Scientist: We have a nanobody against a NifU domain-containing protein from Acidobacteriaceae.

Target: MAASAVVIESIGENQSASAASPQPRKPSEFKVQTDRVEKLAARLEQANDPETRATALELVQSVIELHGAALQALIDRCIATEEGERILNEALQDDLVSSMFLLHNLHPDDLETRVLRGIESVRPYLQEHGGDCELAGLDNGIVRLRLHGNCGSCPSSSLTLKNAVEEALFQAAPDIKEIIAENSAAKPATSNLVMIQ

Starting design: EVQLVESGGGLVQAGGSLRLSCAASGSISRYSRNRWYRQAPGKQRELVASISYTRSTYYVDSVKGRFTISRDNAENTLYLQMNSLKPEDTAVYYCWDSRNGLSGIEYWGQGTQVTVSS

Structure prediction before any mutation:
Amino acid sequence: MAASAVVIESIGENQSASAASPQPRKPSEFKVQTDRVEKLAARLEQANDPETRATALELVQSVIELHGAALQALIDRCIATEEGERILNEALQDDLVSSMFLLHNLHPDDLETRVLRGIESVRPYLQEHGGDCELAGLDNGIVRLRLHGNCGSCPSSSLTLKNAVEEALFQAAPDIKEIIAENSAAKPATSNLVMIQ
Amino acid sequence: EVQLVESGGGLVQAGGSLRLSCAASGSISRYSRNRWYRQAPGKQRELVASISYTRSTYYVDSVKGRFTISRDNAENTLYLQMNSLKPEDTAVYYCWDSRNGLSGIEYWGQGTQVTVSS
């Protein structure tokens, strides 16, 4: 269920800067490599020989698992010291390194934290234009945002702000499946089910 | 099983400082994520700060520069240092632990009251 590509493509076509034509958003390295993997997997599925197809897919999975095990062993040594933790955190600023941690489910920050950082990164731009947004919910990779102010009033301004928010979120959290914008009356993401014990 | 117990809350004048502690009993995963939440009267519980297993941190804007989250893995203890306290920081503060951010078990403390007088 990798639906994030649909949202990315719709965002990139509608961004408009004031006086200059918008530049298409460059795909992240994570997206490039996952698209490549998906294309190769699709070609394997078209193979006529079921035994060769199954063997090839098993080989790919085995190589992925081997690299994941090595990565986890490296992480374990890094986090044994404060200096190692610092170096690991610095390395995670590289998009490819971060993507490899996500691929192996080893990234230190969960999806919610990365989404919150994405919102924070775009908030100055929103406030400059009389708007704001907050996280309304996060479930199974679907991000619900509550938009405030000018984000929902002027069609041209609202679309530009929405595109900026989505770009920031996908930059911070490329593993998002879908972003849903809610105007004004949205409720907090967590219900009262998680209350004081 | 993991139990989380907060301490260090109390009454303090605006501009003052408090340090909250959250002691964990039982086994905590090396890869756990930790957070402090707070709930003011009549308001929803809100995130204050997070710290990851690599000690990378996140803070909501309202507390940046004033609050510092930290953890001591050897002592199984999470901390929140709160400086330059304001009356709007008045809330019950809860510590939180999750072993897996997407599908892991979450543990909550019972909460500790922080009251900041003007």

How does it sit?

Colleague: Numbering runs sequentially along each chain, without an antibody scheme. The nanobody's CDR1 and CDR2 lie across the target's loop from Leu106 to Asp110 and reach the helices on either side. All structures and binding effects here are a model's predictions, presumably reasonable but not measured.

Scientist: Take R33K, Y53I and T54S together. Arg33 hydrogen-bonds to that loop's backbone, Tyr53 rests against target Ile75, Ile79 and Pro108, and Thr54 meets target Leu88, Asn89 and Pro108. Briefly, the effect on binding?

Colleague: It is predicted to be far weaker, so we keep the start. The model cannot place this mutant reliably. Several loop contacts may fail at once, but no single mutation can be blamed.

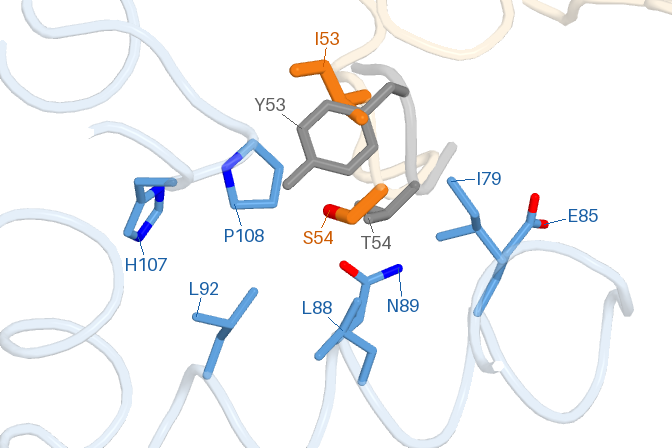
Y53I and T54S overlaid on the starting pose near target Ile79, Asn89 and Pro108, with old side chains gray, new ones orange and target residues blue. Throughout, dashed lines are the polar contacts of just the one model drawn; some don't hold up in repeat predictions, and the text doesn't count them.

Scientist: In CDR1, Tyr31 hydrogen-bonds to target Asp76. True or false: Y31V would favor binding.

Colleague: True, as predicted, and this becomes the working design. Valine nestles against target Gln72, Ile75 and Asp76, while binder Ser29 and Arg30 take over bonding to Asp76. A smaller nonpolar group probably fits this helix better, although binder Thr54 loses some contacts.

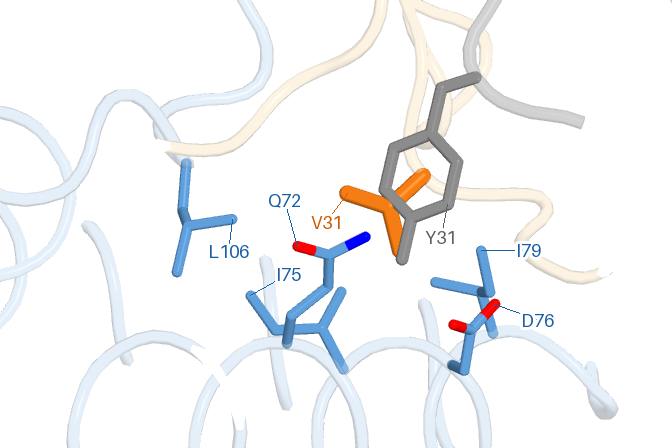
Y31V beside target Gln72, Ile75 and Asp76.

Scientist: Arg35 forms salt bridges with target Asp110 and Glu112. Assess whether R35K damages binding.

Colleague: It doesn't; predicted binding improves, and Lys35 joins Val31 in the working design. The bridges persist and binder Tyr37 gains a hydrogen bond to Glu112, though the new bonds to Asp76 go. The slimmer side chain may let its neighbors settle closer.

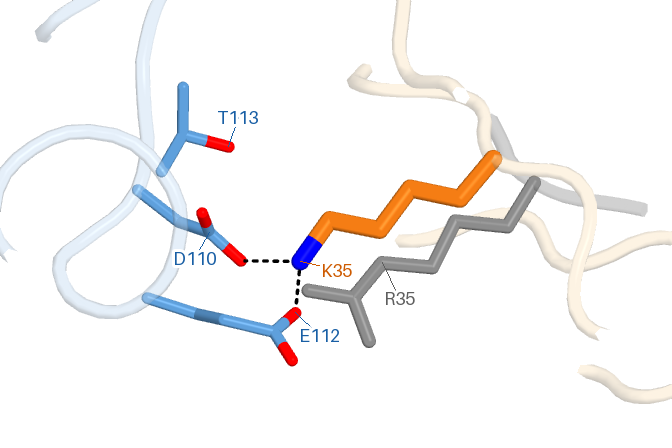
R35K beside target Asp110 and Glu112.

Scientist: Now Y53F, Y58Q and L102R. Tyr53 also bonds to the backbone of target Leu106, Tyr58 lies along the target helix from Thr113 to Glu120, and CDR3's Leu102 touches target Glu65 and His104. What happens to binding?

Colleague: Modelled binding falls sharply. Phe53 keeps the nonpolar contacts but lacks the bonding hydroxyl, and Gln58 only grazes its helix. Arg102 gains a salt bridge to Glu65, apparently too little to compensate. Either tyrosine could matter.

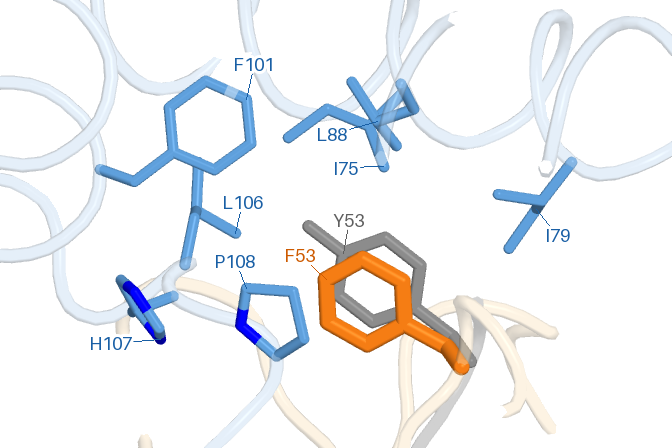
Y53F among target Ile75, Ile79, Leu106 and Pro108.

Scientist: Back to Val31, against target Gln72, Ile75 and Asp76. True or false: V31L would favor binding.

Colleague: False; predicted binding is about the same, so valine stays. Leucine keeps Gln72 and Ile75 but leaves Asp76, and binder Arg30 picks up target Ile79. Either aliphatic side chain seems to fit.

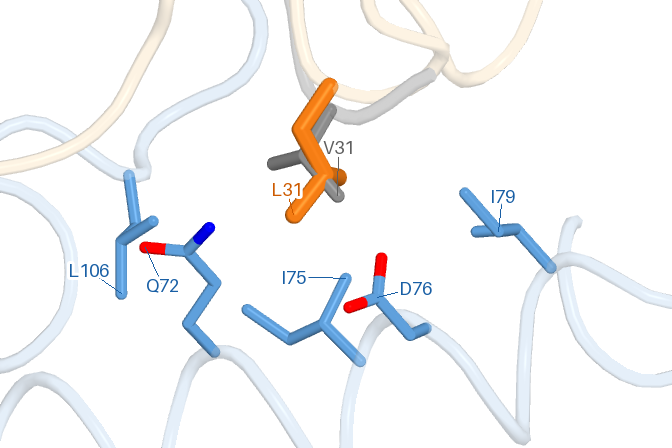
V31L beside target Gln72, Ile75 and Asp76.

Scientist: Consider V31T, Y53Q and L102V, replacing the residues that touch target Ile75, Pro108 and Glu65, respectively. Do they damage binding?

Colleague: They do, severely, in the prediction. Thr31 and Gln53 only skim the target, and Val102 has no lasting contact. Polar groups probably suit the isoleucine patch poorly, though the effects can't be separated.

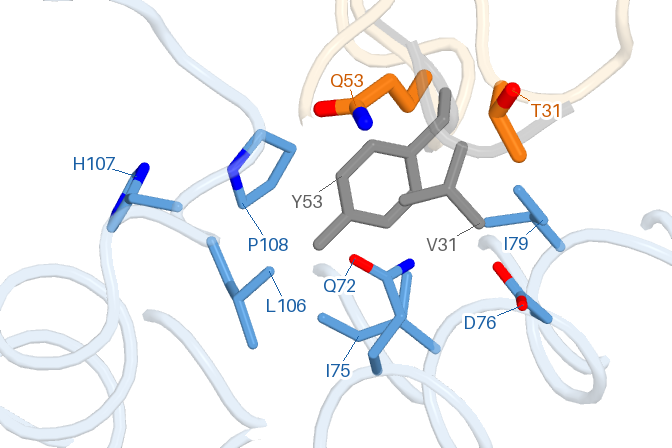
Y53Q and V31T near target Ile75, Ile79 and Pro108.

Scientist: Lys35 pairs with target Asp110 and Glu112. Briefly, K35N and binding?

Colleague: Little predicted effect, so lysine stays. Asparagine loses the salt bridges, while binder Trp96 comes against Asp110. The charge looks dispensable, so lysine's earlier gain may reflect shedding arginine's bulk.

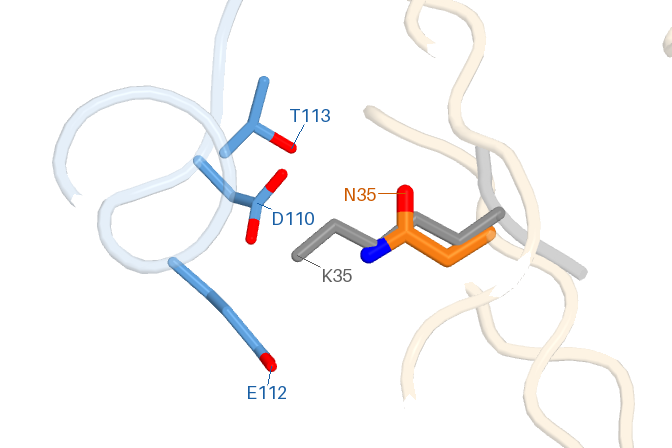
K35N beside target Asp110 and Glu112.

Scientist: Tyr58 covers target Thr113, Leu116 and Arg117 and hydrogen-bonds to Glu120. True or false: Y58D would favor binding.

Colleague: False; the model has it disfavoring binding. Aspartate makes no stable contact, and binder Lys35 and Tyr37 let go of target Glu112. This helix probably needs a broad side chain lying across it.

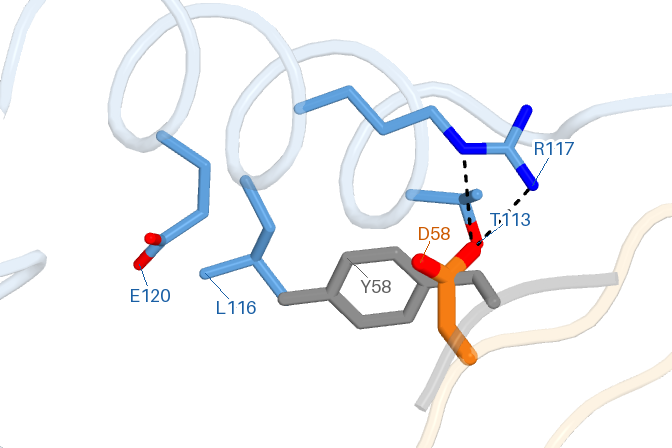
Y58D opposite target Thr113, Leu116, Arg117 and Glu120.

Scientist: In CDR3, Asn100 bonds to the backbone of target Asn105 and His107 and touches Leu106. Assess whether N100G damages binding.

Colleague: It doesn't; predicted binding holds steady, and we keep asparagine. Glycine merely brushes the loop. The contacts don't explain why losing those bonds costs so little.

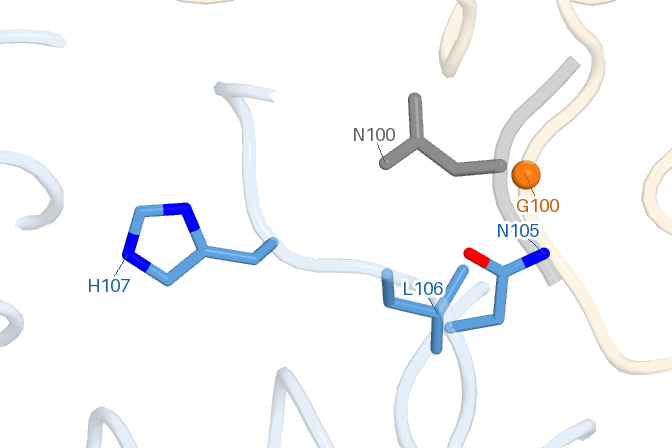
N100G beside target Asn105, Leu106 and His107.

Scientist: Next, V31I, R55K and Y58G. Val31 sits by target Ile75, Arg55 pairs with target Glu85, and Tyr58 covers the helix around target Leu116. Their effect?

Colleague: They impair predicted binding. Ile31 still touches Ile75 and Lys55 keeps the salt bridge, but Gly58 makes no steady contact, and binder Thr57 and Lys64 lose that helix too. Given Y58D, the missing ring is the likeliest cause, though it isn't isolated here.

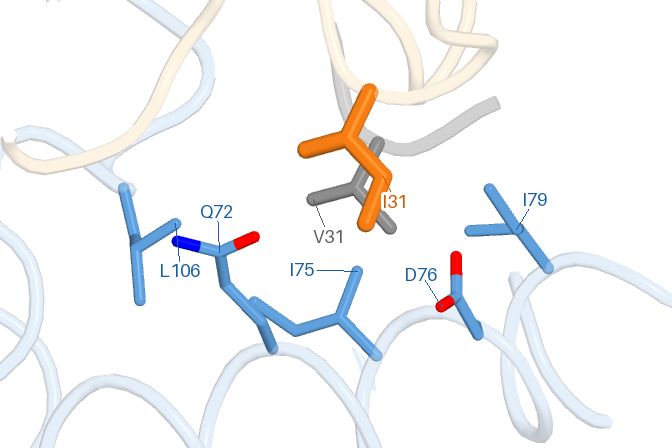
V31I beside target Ile75 and Asp76.

Scientist: In CDR2, Ser50 hydrogen-bonds to target Thr113. True or false: S50G would favor binding.

Colleague: False; computed binding is essentially unaffected, so serine stays. The bond disappears with nothing replacing it, suggesting it contributes little.

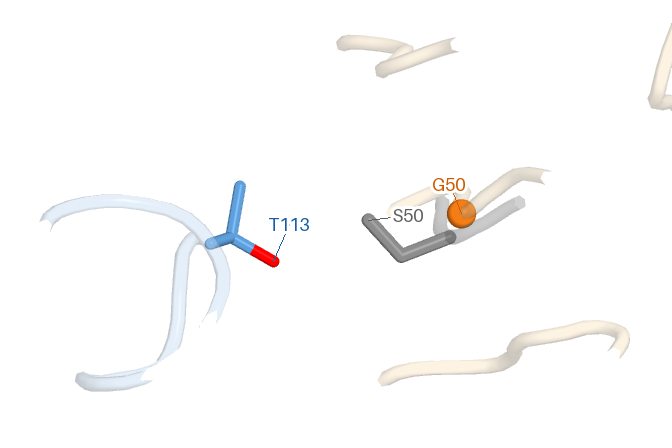
S50G opposite target Thr113.

Scientist: Tyr53 lies against target Ile75, Ile79 and Pro108 and bonds to Leu106's backbone. Does Y53E alone damage binding?

Colleague: It does; predicted binding suffers greatly, and the model finds no convincing arrangement. Putting a charge in this nonpolar pocket is probably costly, as is losing the ring and its hydroxyl.

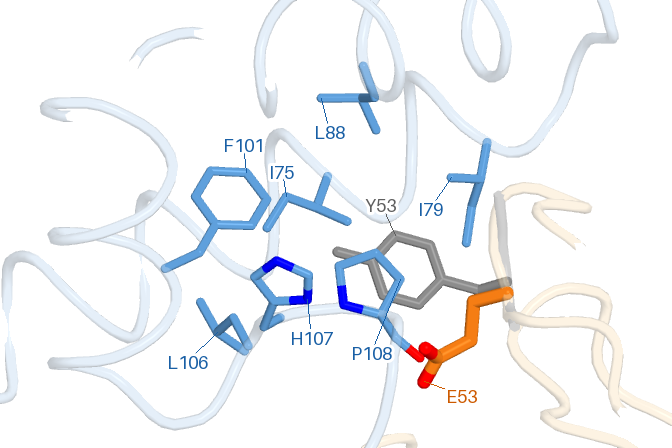
Y53E among target Ile75, Ile79, Leu106 and Pro108.

Scientist: Arg30 hydrogen-bonds to the backbone of target Asp76. Briefly, R30N and binding?

Colleague: No real predicted change, so arginine stays. Asparagine hardly reaches the helix, but binder Ser29 gains a bond to Asp76, perhaps compensating.

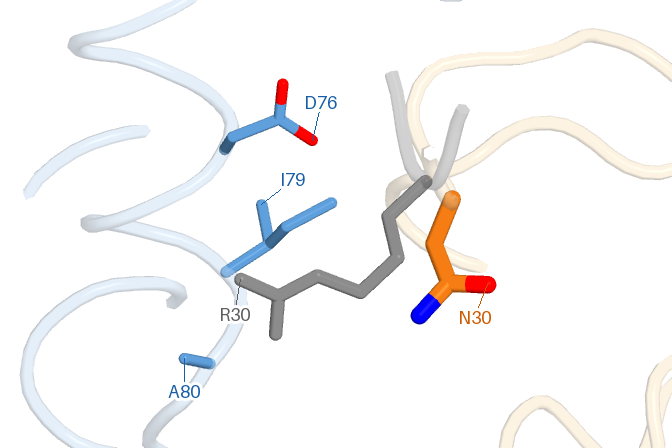
R30N near target Asp76 and Ile79.

Scientist: Ser52 rests on target Pro108. True or false: S52T would favor binding.

Colleague: False; it is predicted to bind about equally, and we keep serine. Threonine touches the same proline, so its extra methyl seems to add little.

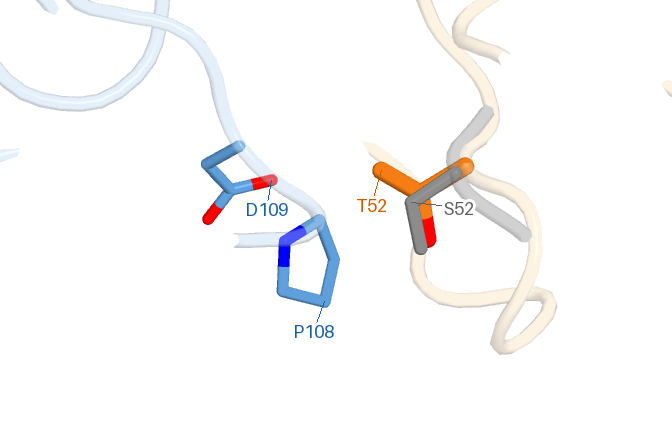
S52T beside target Pro108 and Asp109.

Scientist: Take V31L, S52N and T54L. Val31 touches target Gln72, Ile75 and Asp76, Ser52 touches Pro108, and Thr54 meets Leu88 and Pro108 while bonding to Asn89. Assess whether they damage binding.

Colleague: They don't; predicted binding improves, and the working design takes all three. Leu31 reaches target Ile79, Asn52 adds a hydrogen bond to target Asp109, and Leu54 gives up Asn89 to lie against target Glu85, Leu88 and Pro108. Since V31L alone was neutral, the CDR2 changes plausibly contribute, but neither is isolated.

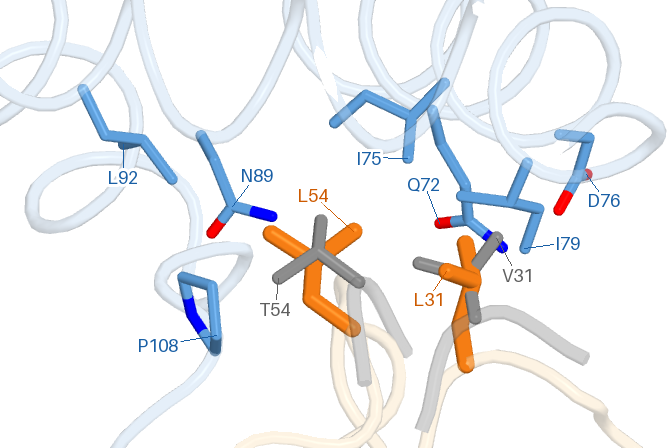
T54L and V31L near target Ile75, Ile79, Asn89 and Pro108.

Scientist: Which design is best overall?

Colleague: That one, carrying Y31L, R35K, S52N and T54L relative to the start. Its predicted binding is far better, with a confidently modelled interface.

Final design: EVQLVESGGGLVQAGGSLRLSCAASGSISRLSRNKWYRQAPGKQRELVASINYLRSTYYVDSVKGRFTISRDNAENTLYLQMNSLKPEDTAVYYCWDSRNGLSGIEYWGQGTQVTVSS

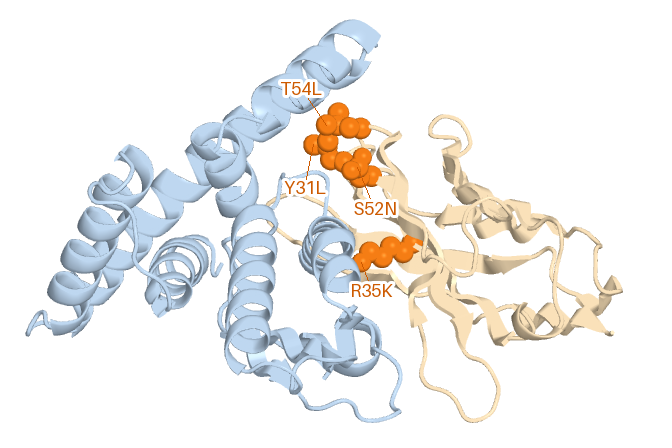
The whole final complex, target pale blue and binder pale orange, with side chains that differ from the start as orange spheres.

Scientist: So what does this target want from a binder?

Colleague: The predictions favor tyrosine at binder position 53, filling the pocket of target Ile75, Ile79 and Pro108 and bonding to Leu106's backbone, and tyrosine at 58, spanning the helix around target Leu116. Every mutant replacing either fares worse. They favor valine or leucine over tyrosine at 31, and lysine over arginine at 35, where asparagine also serves. Asn52 and Leu54 have support only in combination. Arg33 grips the target's loop, though it is never changed alone, while binder positions 30, 50 and 100 tolerate the smaller residues tried. Above all, the predictions argue against trading either tyrosine for an acidic side chain, and probably against any small or polar replacement there.